# Refining a nanobody against Thena_0803

The starting design was a 124-residue nanobody set against the bacterial UPF0235 protein Thena_0803. Every structure here, and every gain, loss or tie, was computed rather than measured.

Target sequence: MDYKIELKVTPNAKKESIEIKDGKIYCKVSAPPEDGKANRRVIELISEFFDCKRKDVEIFSGEKSKNKILLIKSENIFKKIKGWEQ

Starting nanobody: QVQLVESGGGSVQAGGSLRLSCAASGSIDSFSFMAWFRQAPGKGREGVAVILGNGLYADAVKGRFTISQDNAKNTLYLQMNSLKPEDTAMYYCAALRASLDVGGGPRPHNEAYWGQGTQVTVSS

Co-folded model of the target and the binder:
């Protein structure tokens, strides 16, 4: 787990999405914030976005906050950028 | 349309330094990722450094290269110190906007831009 990224989570969203801007990930999930439901859905979406395994993505801090720190392996970031060669 | 233009490449002896610049035709604040890649003759293009808040580096350049940006002036930099012959390559600037809209399908919505490259040659 090589890289820390700021993460903002919006639970109970009508539409799920990921957007990255200004060095921060904005993740909207339909799941409610209770009982770790939003966090589990966030990990699912992030792993789908980076095309990696869920074990390669971890909420490092802020588990009970909308403002979190995400850990991700750096090779998944390079892979994502390289996969956009067109 | 966004255009990326690299500059600052050249020939240098091992141990030397170069500073690469990448000028964007639009605001670089709007990109999800900005990065430097490189490609040596007969090899695939490989990641060198990416900026996403902080700098992230390939193992081969860690401690020697520094990525930075000037958001107000739409410029990405790569400071390359302690250069080795193995760093000889064409260096490319890349910029991406990336998102995922689940309701419209699981695929990311991506816009990717690449420069034409600047040559770095390091002699022993």
């Amino acid at each position: 787990m090589d890289y820390k990224i700021e993460l903002k989570v919006t639970p109970n969203a009508k539409k799920e999405s990921i957007e990255i801007k200004d060095g921060k990930i904005y993740c909207k999930v339909s799941a409610p914030p209770e009982d770790g439901k939003a966090n589990r859905r966030v990990i699912e979406l992030i792993s789908e976005f980076f095309d990696c395994k869920r074990k390669d993505v971890e909420i490092f801090s802020g588990e009970k906050s909308k403002n979190k720190i995400l850990l991700i392996k750096s090779e998944n970031i390079f892979k994502k950028i390289k996969g956009w060669e067109q | 349309q966004v255009q990326l233009v690299e500059s600052g490449g050249g020939s240098v002896q091992a141990g030397g330094s170069l500073r690469l610049s990448c000028a964007a035709s639009g605001s670089i604040d709007s990109f999800s990722f900005m990065a430097w890649f490189r490609q040596a003759p007969g090899k695939g293009r490989e990641g060198v450094a990416v900026i996403l808040g902080n700098g992230l580096y390939a193992d081969a350049v860690k401690g020697r290269f520094t990525i930075s940006q000037d958001n107000a002036k739409n410029t990405l930099y790569l400071q390359m110190n302690s250069l080795k012959p193995e760093d000889t390559a064409m260096y490319y600037c890349a910029a991406l906007r990336a998102s995922l809209d689940v309701g419209g399908g699981p695929r990311p919505h991506n816009e990717a831009y690449w420069g034409q490259g600047t040559q770095v040659t390091v002699s022993s």

Residues are numbered sequentially along each chain, with no antibody numbering scheme.

All three of the nanobody's binding loops, the CDRs, met the target. Phe33 in CDR1 sat among hydrophobic target residues including Ile20, Ile81 and Trp84, while CDR2 lay against the strand carrying the target's Tyr3 and Ile5. CDR3 covered the target's Phe49 and Trp84, and the loop's Leu100 and Val102 made backbone hydrogen bonds with target Ile18 and Glu16. Framework residues leaned on the target's last helix.

1. The first design combined F33Y in CDR1 with L56S in CDR2. Phe33 had touched the target's Ile20, Phe50, Ile77, Ile81 and Trp84, and Leu56 its Tyr3, Ser74 and Ile77. The pair ranked lower than the start. The complex could not be modelled reliably, so there were no new contacts to read. Both changes put hydroxyl groups against largely greasy surfaces, and either may have been responsible.

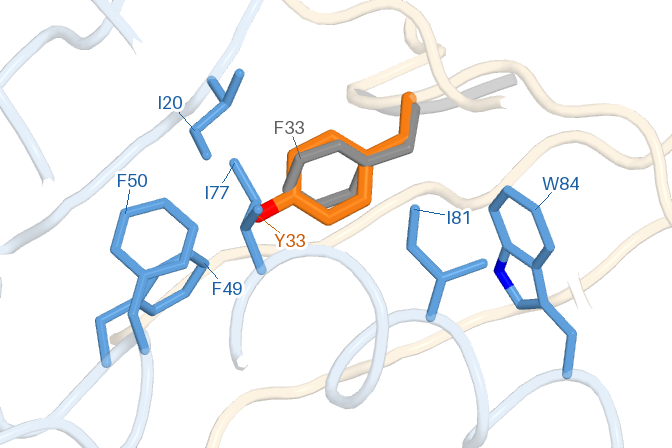
F33Y beside target Ile20, Ile81 and Trp84, with the old side chain in gray, the new one in orange and target residues in blue. The close-ups each come from a single predicted structure, whose polar contacts are dashed; the text follows the consensus of the predictions, so the two can differ.

2. P108F and N110S both altered CDR3, where Pro108 had rested on the target's Phe49 and Asn110 on its Trp84. This design ranked far higher and became the working design. Phe108 reached target Phe49, Lys80 and Trp84, Ser110 stayed on Trp84, and the binder's Arg107 gained a salt bridge to target Glu48. A ring spanning two aromatic side chains is a plausible source of the gain, though this design alone could not separate the changes.

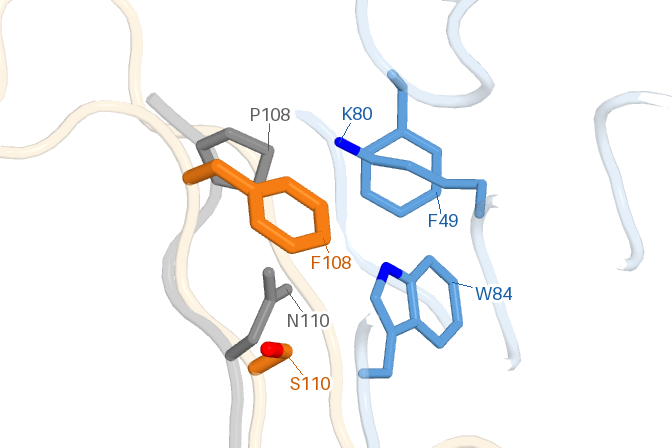
P108F and N110S with target Phe49, Lys80 and Trp84.

3. L52Y replaced a CDR2 leucine that lay against the target's Ile5 and Gly23. The predicted effect was negative. Tyrosine kept those neighbors, added target Ile25 and hydrogen-bonded to the backbone of target Glu6. However, the nanobody shifted, and its Phe33 came away from target Trp84. Making room for the ring may have cost more than the new contacts returned.

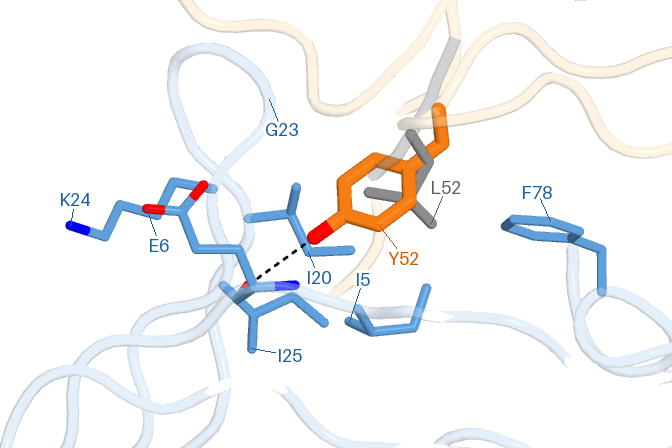
L52Y among target Ile5, Glu6, Gly23 and Ile25.

4. Next came Y57G with L100T. Tyr57 in CDR2 had only grazed the target's Tyr3 and Phe78, whereas Leu100 in CDR3 nestled among its Ile18, Leu45, Glu48 and Phe49. The pair was predicted to be tolerated, with no real gain, and was not kept. Thr100 touched only target Ser17, losing the backbone bond to Ile18. The shifted nanobody made new hydrophobic contacts through its Phe33 and Phe37, which perhaps compensated.

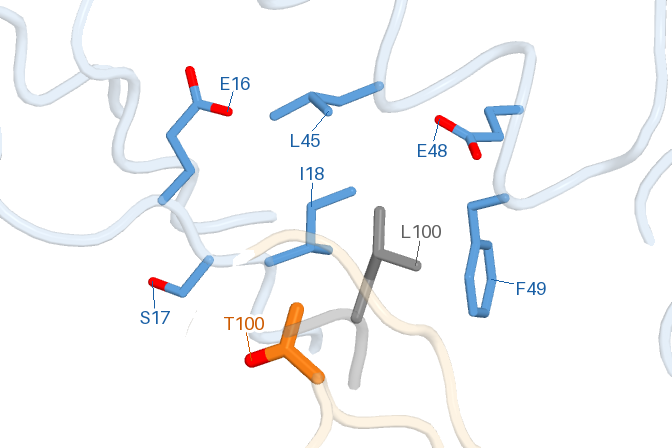
L100T with target Ser17, Ile18, Leu45 and Phe49.

5. S32R was paired with S110P. Ser32 in CDR1 had hydrogen-bonded to the target's backbone at Ile20, Asp22 and Gly23, and Ser110 had touched its Trp84. The result was expected to be a much weaker binder. Arg32 merely brushed target Ile20 and Lys21, and Pro110 held no lasting contact. Arginine may have been too large for so close an approach, or proline may have distorted CDR3.

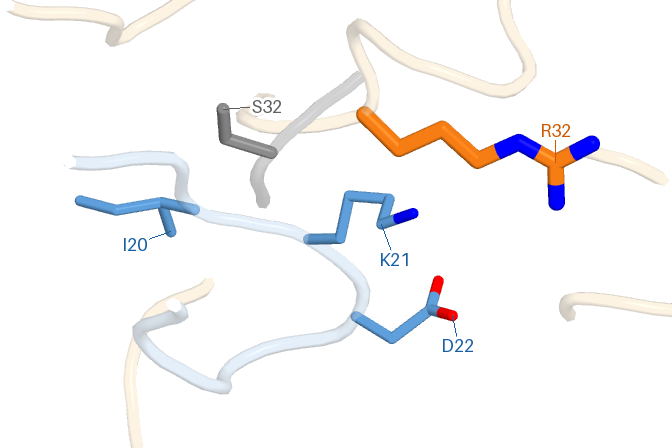
S32R next to target Ile20, Lys21 and Asp22.

6. F108D put an acid in place of the ring lying on the target's Phe49, Lys80 and Trp84. It was predicted to be severely damaging. Asp108 formed a salt bridge with Lys80 but lost both aromatic partners. The charge pair was probably poor payment for the hydrophobic surface left uncovered.

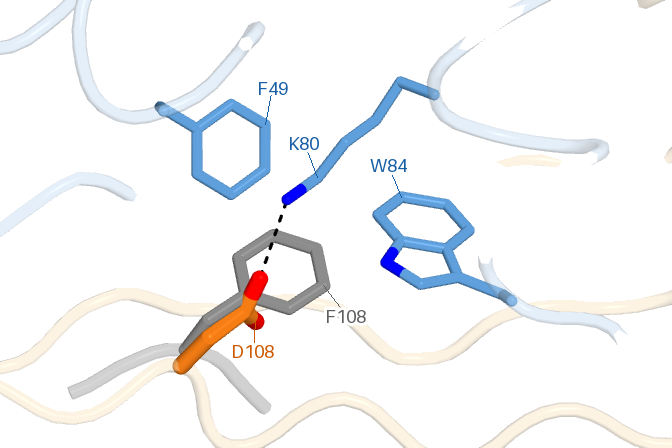
F108D with target Phe49, Lys80 and Trp84.

7. I51E changed a CDR2 residue that scarcely reached the target's Gly23. The design ranked about level with the working design and was set aside. The nanobody shifted, but Glu51 remained just as peripheral, which may be why its charge mattered little.

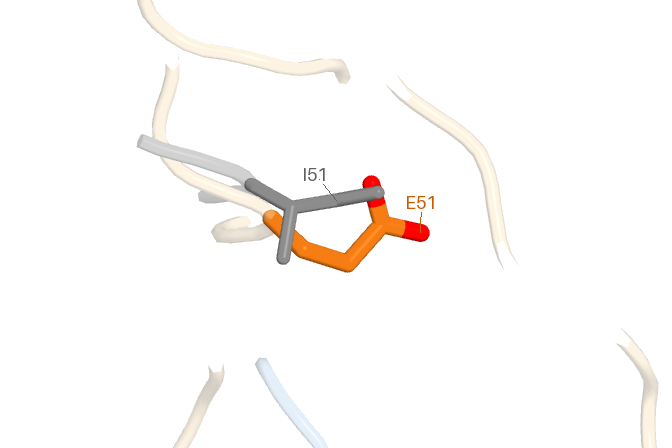
I51E, with no target residue near enough to be drawn.

8. F33D swapped out the CDR1 ring seated on the target's Ile20, Ile81 and Trp84. The predicted effect was strongly negative. No dependable placement of the nanobody emerged, but a short, charged side chain would likely both leave a gap and be costly to bury in this hydrophobic patch.

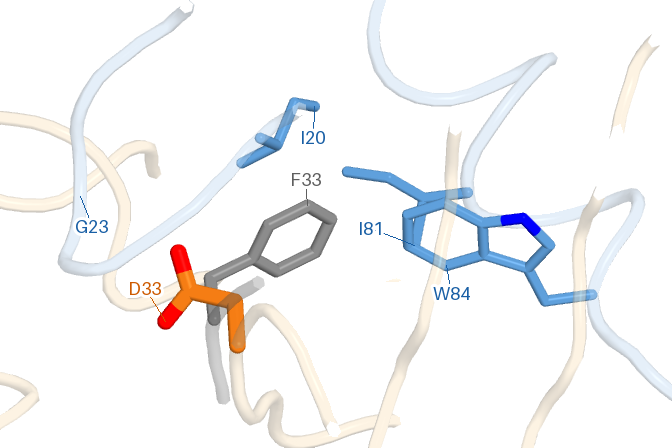
F33D with target Ile20, Gly23, Ile81 and Trp84.

9. N54R lengthened a CDR2 side chain that lightly touched the target's Lys4. The change was expected to help, and it joined the working design. Arg54 also did no more than skim Lys4, so the contacts in this model did not explain the improvement.

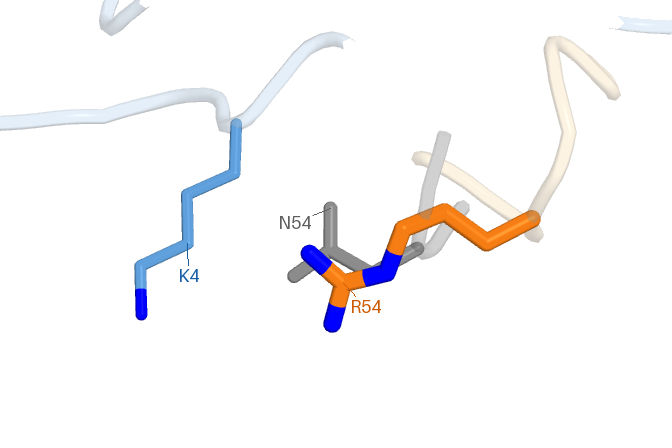
N54R beside target Lys4.

10. L56I moved the branch point of a CDR2 side chain resting on the target's Tyr3. The predicted effect was neutral, and leucine stayed. Ile56 touched both Tyr3 and Ile5 on the target, while CDR1 gained some contacts and lost others as the nanobody resettled. These exchanges seem to have cancelled out.

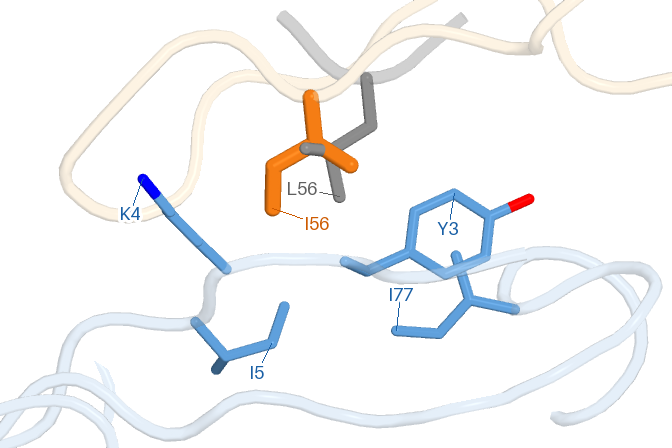
L56I with target Tyr3, Lys4, Ile5 and Ile77.

11. V102H altered the CDR3 valine that contacted the target's Glu16 and Leu45. This design ranked lower. Histidine preserved those contacts, including the backbone bond, and added a hydrogen bond to target Glu48. Meanwhile the binder's Leu100 lost its hold on Leu45 and Glu48, suggesting that the new bond came at a neighbor's expense.

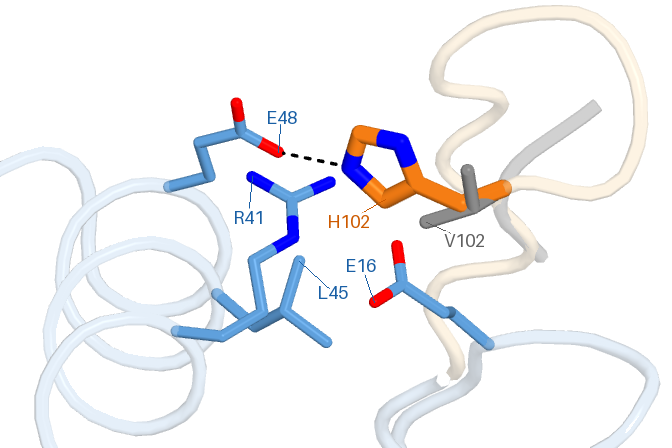
V102H among target Glu16, Arg41, Leu45 and Glu48.

12. F108V placed a smaller hydrophobic residue where phenylalanine, in the current model, touched the target's Phe49 and Lys82. The change was expected to hurt. Val108 reached only Phe49, and the binder's Leu100 and Val102 both came off target Leu45. Together with F108D, this suggested that the position needed size as well as hydrophobicity.

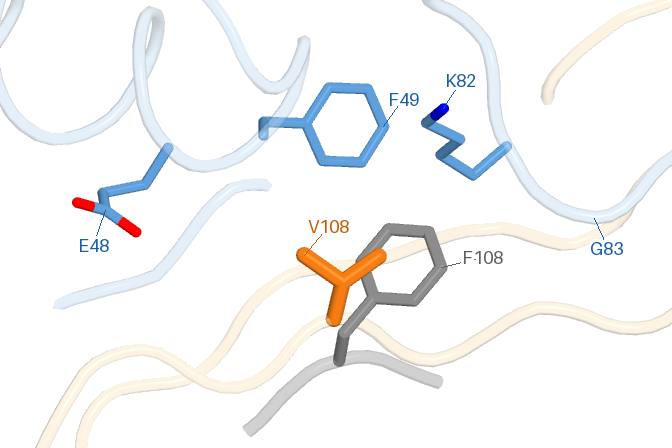
F108V with target Glu48, Phe49 and Lys82.

13. A98V added two methyl groups to a CDR3 alanine set against the target's Phe49. The design ranked far lower. Val98 still touched Phe49, but target Glu48 lost both its contact with the binder's Leu100 and its salt bridge to the binder's Arg107. Extra bulk in a tight spot may have nudged the loop out of place.

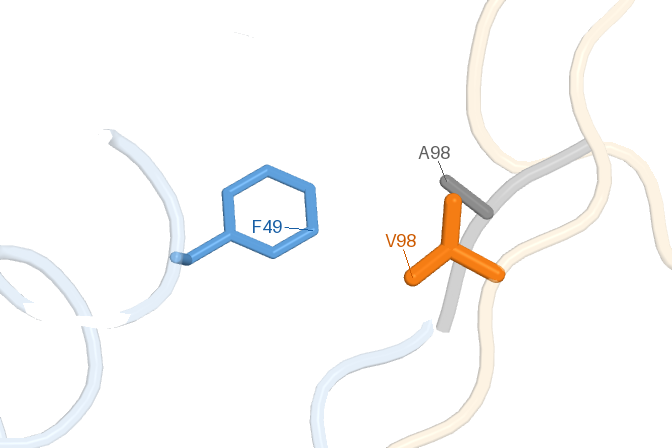
A98V against target Phe49.

14. S110L replaced a CDR3 serine that by now only brushed the target's Gly83. It was predicted to be tolerated but no better, and was not carried forward. Leu110 reached target Trp84, while the nanobody moved and its framework residues Ala35 and Phe37 left that same ring. It looked like an even trade.

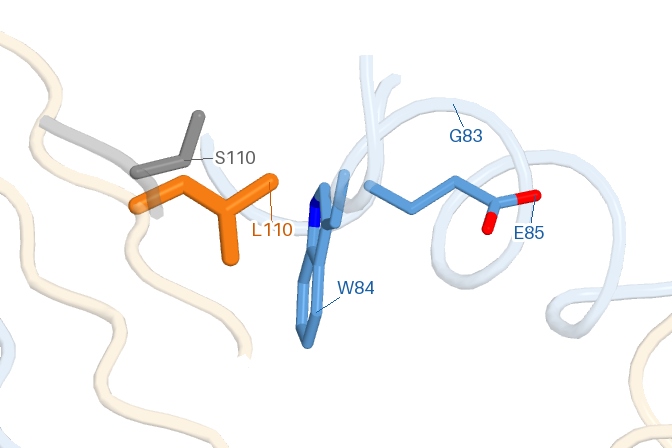
S110L near target Gly83, Trp84 and Glu85.

15. S110K gave the same position, beside the target's Gly83, a long, positively charged side chain. This design was expected to be a weaker binder. Lys110 also reached target Trp84 as the binder's Ala35 and Phe37 left it, and the binder's Ser32 lost its packing against target Ile20. Since leucine was tolerated, the charge or the different shift was a likelier cause than bulk alone.

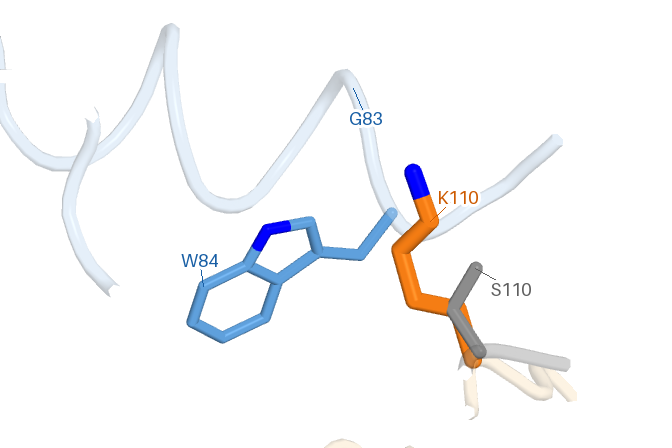
S110K near target Gly83 and Trp84.

16. L96F enlarged a CDR3 residue lying against the target's Gly83 and Trp84. It was predicted to be advantageous and was kept. Phe96 contacted target Ile81, Lys82 and Trp84, and the binder's Ser32 regained backbone bonds with target Asp22 and Gly23. The broader ring probably covered the end of the helix better, outweighing the framework's lost contacts with Trp84.

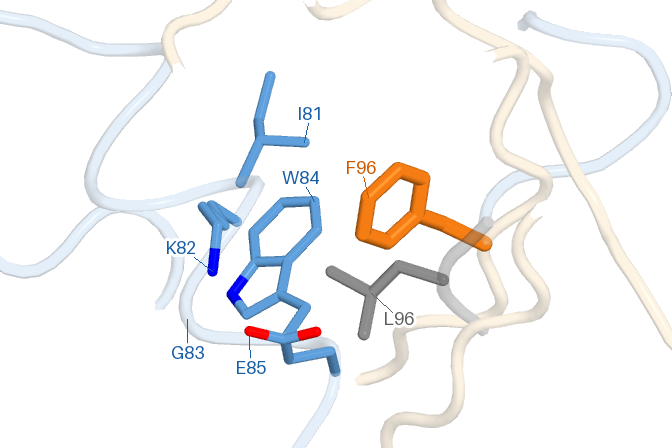
L96F with target Ile81, Lys82 and Trp84.

The best design overall carried N54R, L96F, P108F and N110S. It ranked far higher than the start, and its interface was predicted with confidence. In this model Arg54 formed a salt bridge with target Glu6, a possible reason for its earlier benefit.

Final nanobody: QVQLVESGGGSVQAGGSLRLSCAASGSIDSFSFMAWFRQAPGKGREGVAVILGRGLYADAVKGRFTISQDNAKNTLYLQMNSLKPEDTAMYYCAAFRASLDVGGGPRFHSEAYWGQGTQVTVSS

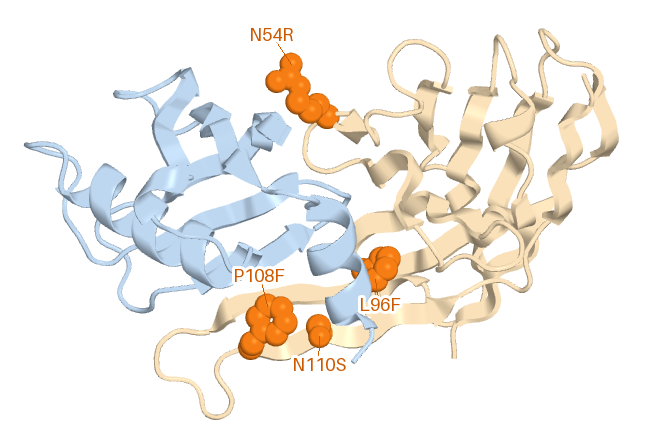
The whole final complex, with the target in pale blue, the binder in pale orange and side chains that differ from the start as orange spheres.

Against this target, the predictions favored aromatic cover for the hydrophobic surface formed by its Ile20, Phe49, Ile81 and Trp84, supplied by phenylalanines at binder positions 33, 96 and 108. Around them they favored a small alanine at 98, valine over histidine at 102 and arginine over asparagine at 54. The binder's Ser32, Leu100 and Val102 hydrogen-bonded to the target's backbone, and its Arg107 paired with target Glu48, although a design replacing Leu100 and Tyr57 together held level. There was also latitude for glutamate at binder position 51, isoleucine at 56 and leucine at 110.

The predictions argued against aspartate at binder positions 33 or 108, a smaller side chain at 108, extra bulk at 52 or 98, lysine at 110, and Arg32 combined with Pro110. A new hydrogen bond or salt bridge was not enough to lift a design when it came with the loss of existing hydrophobic packing.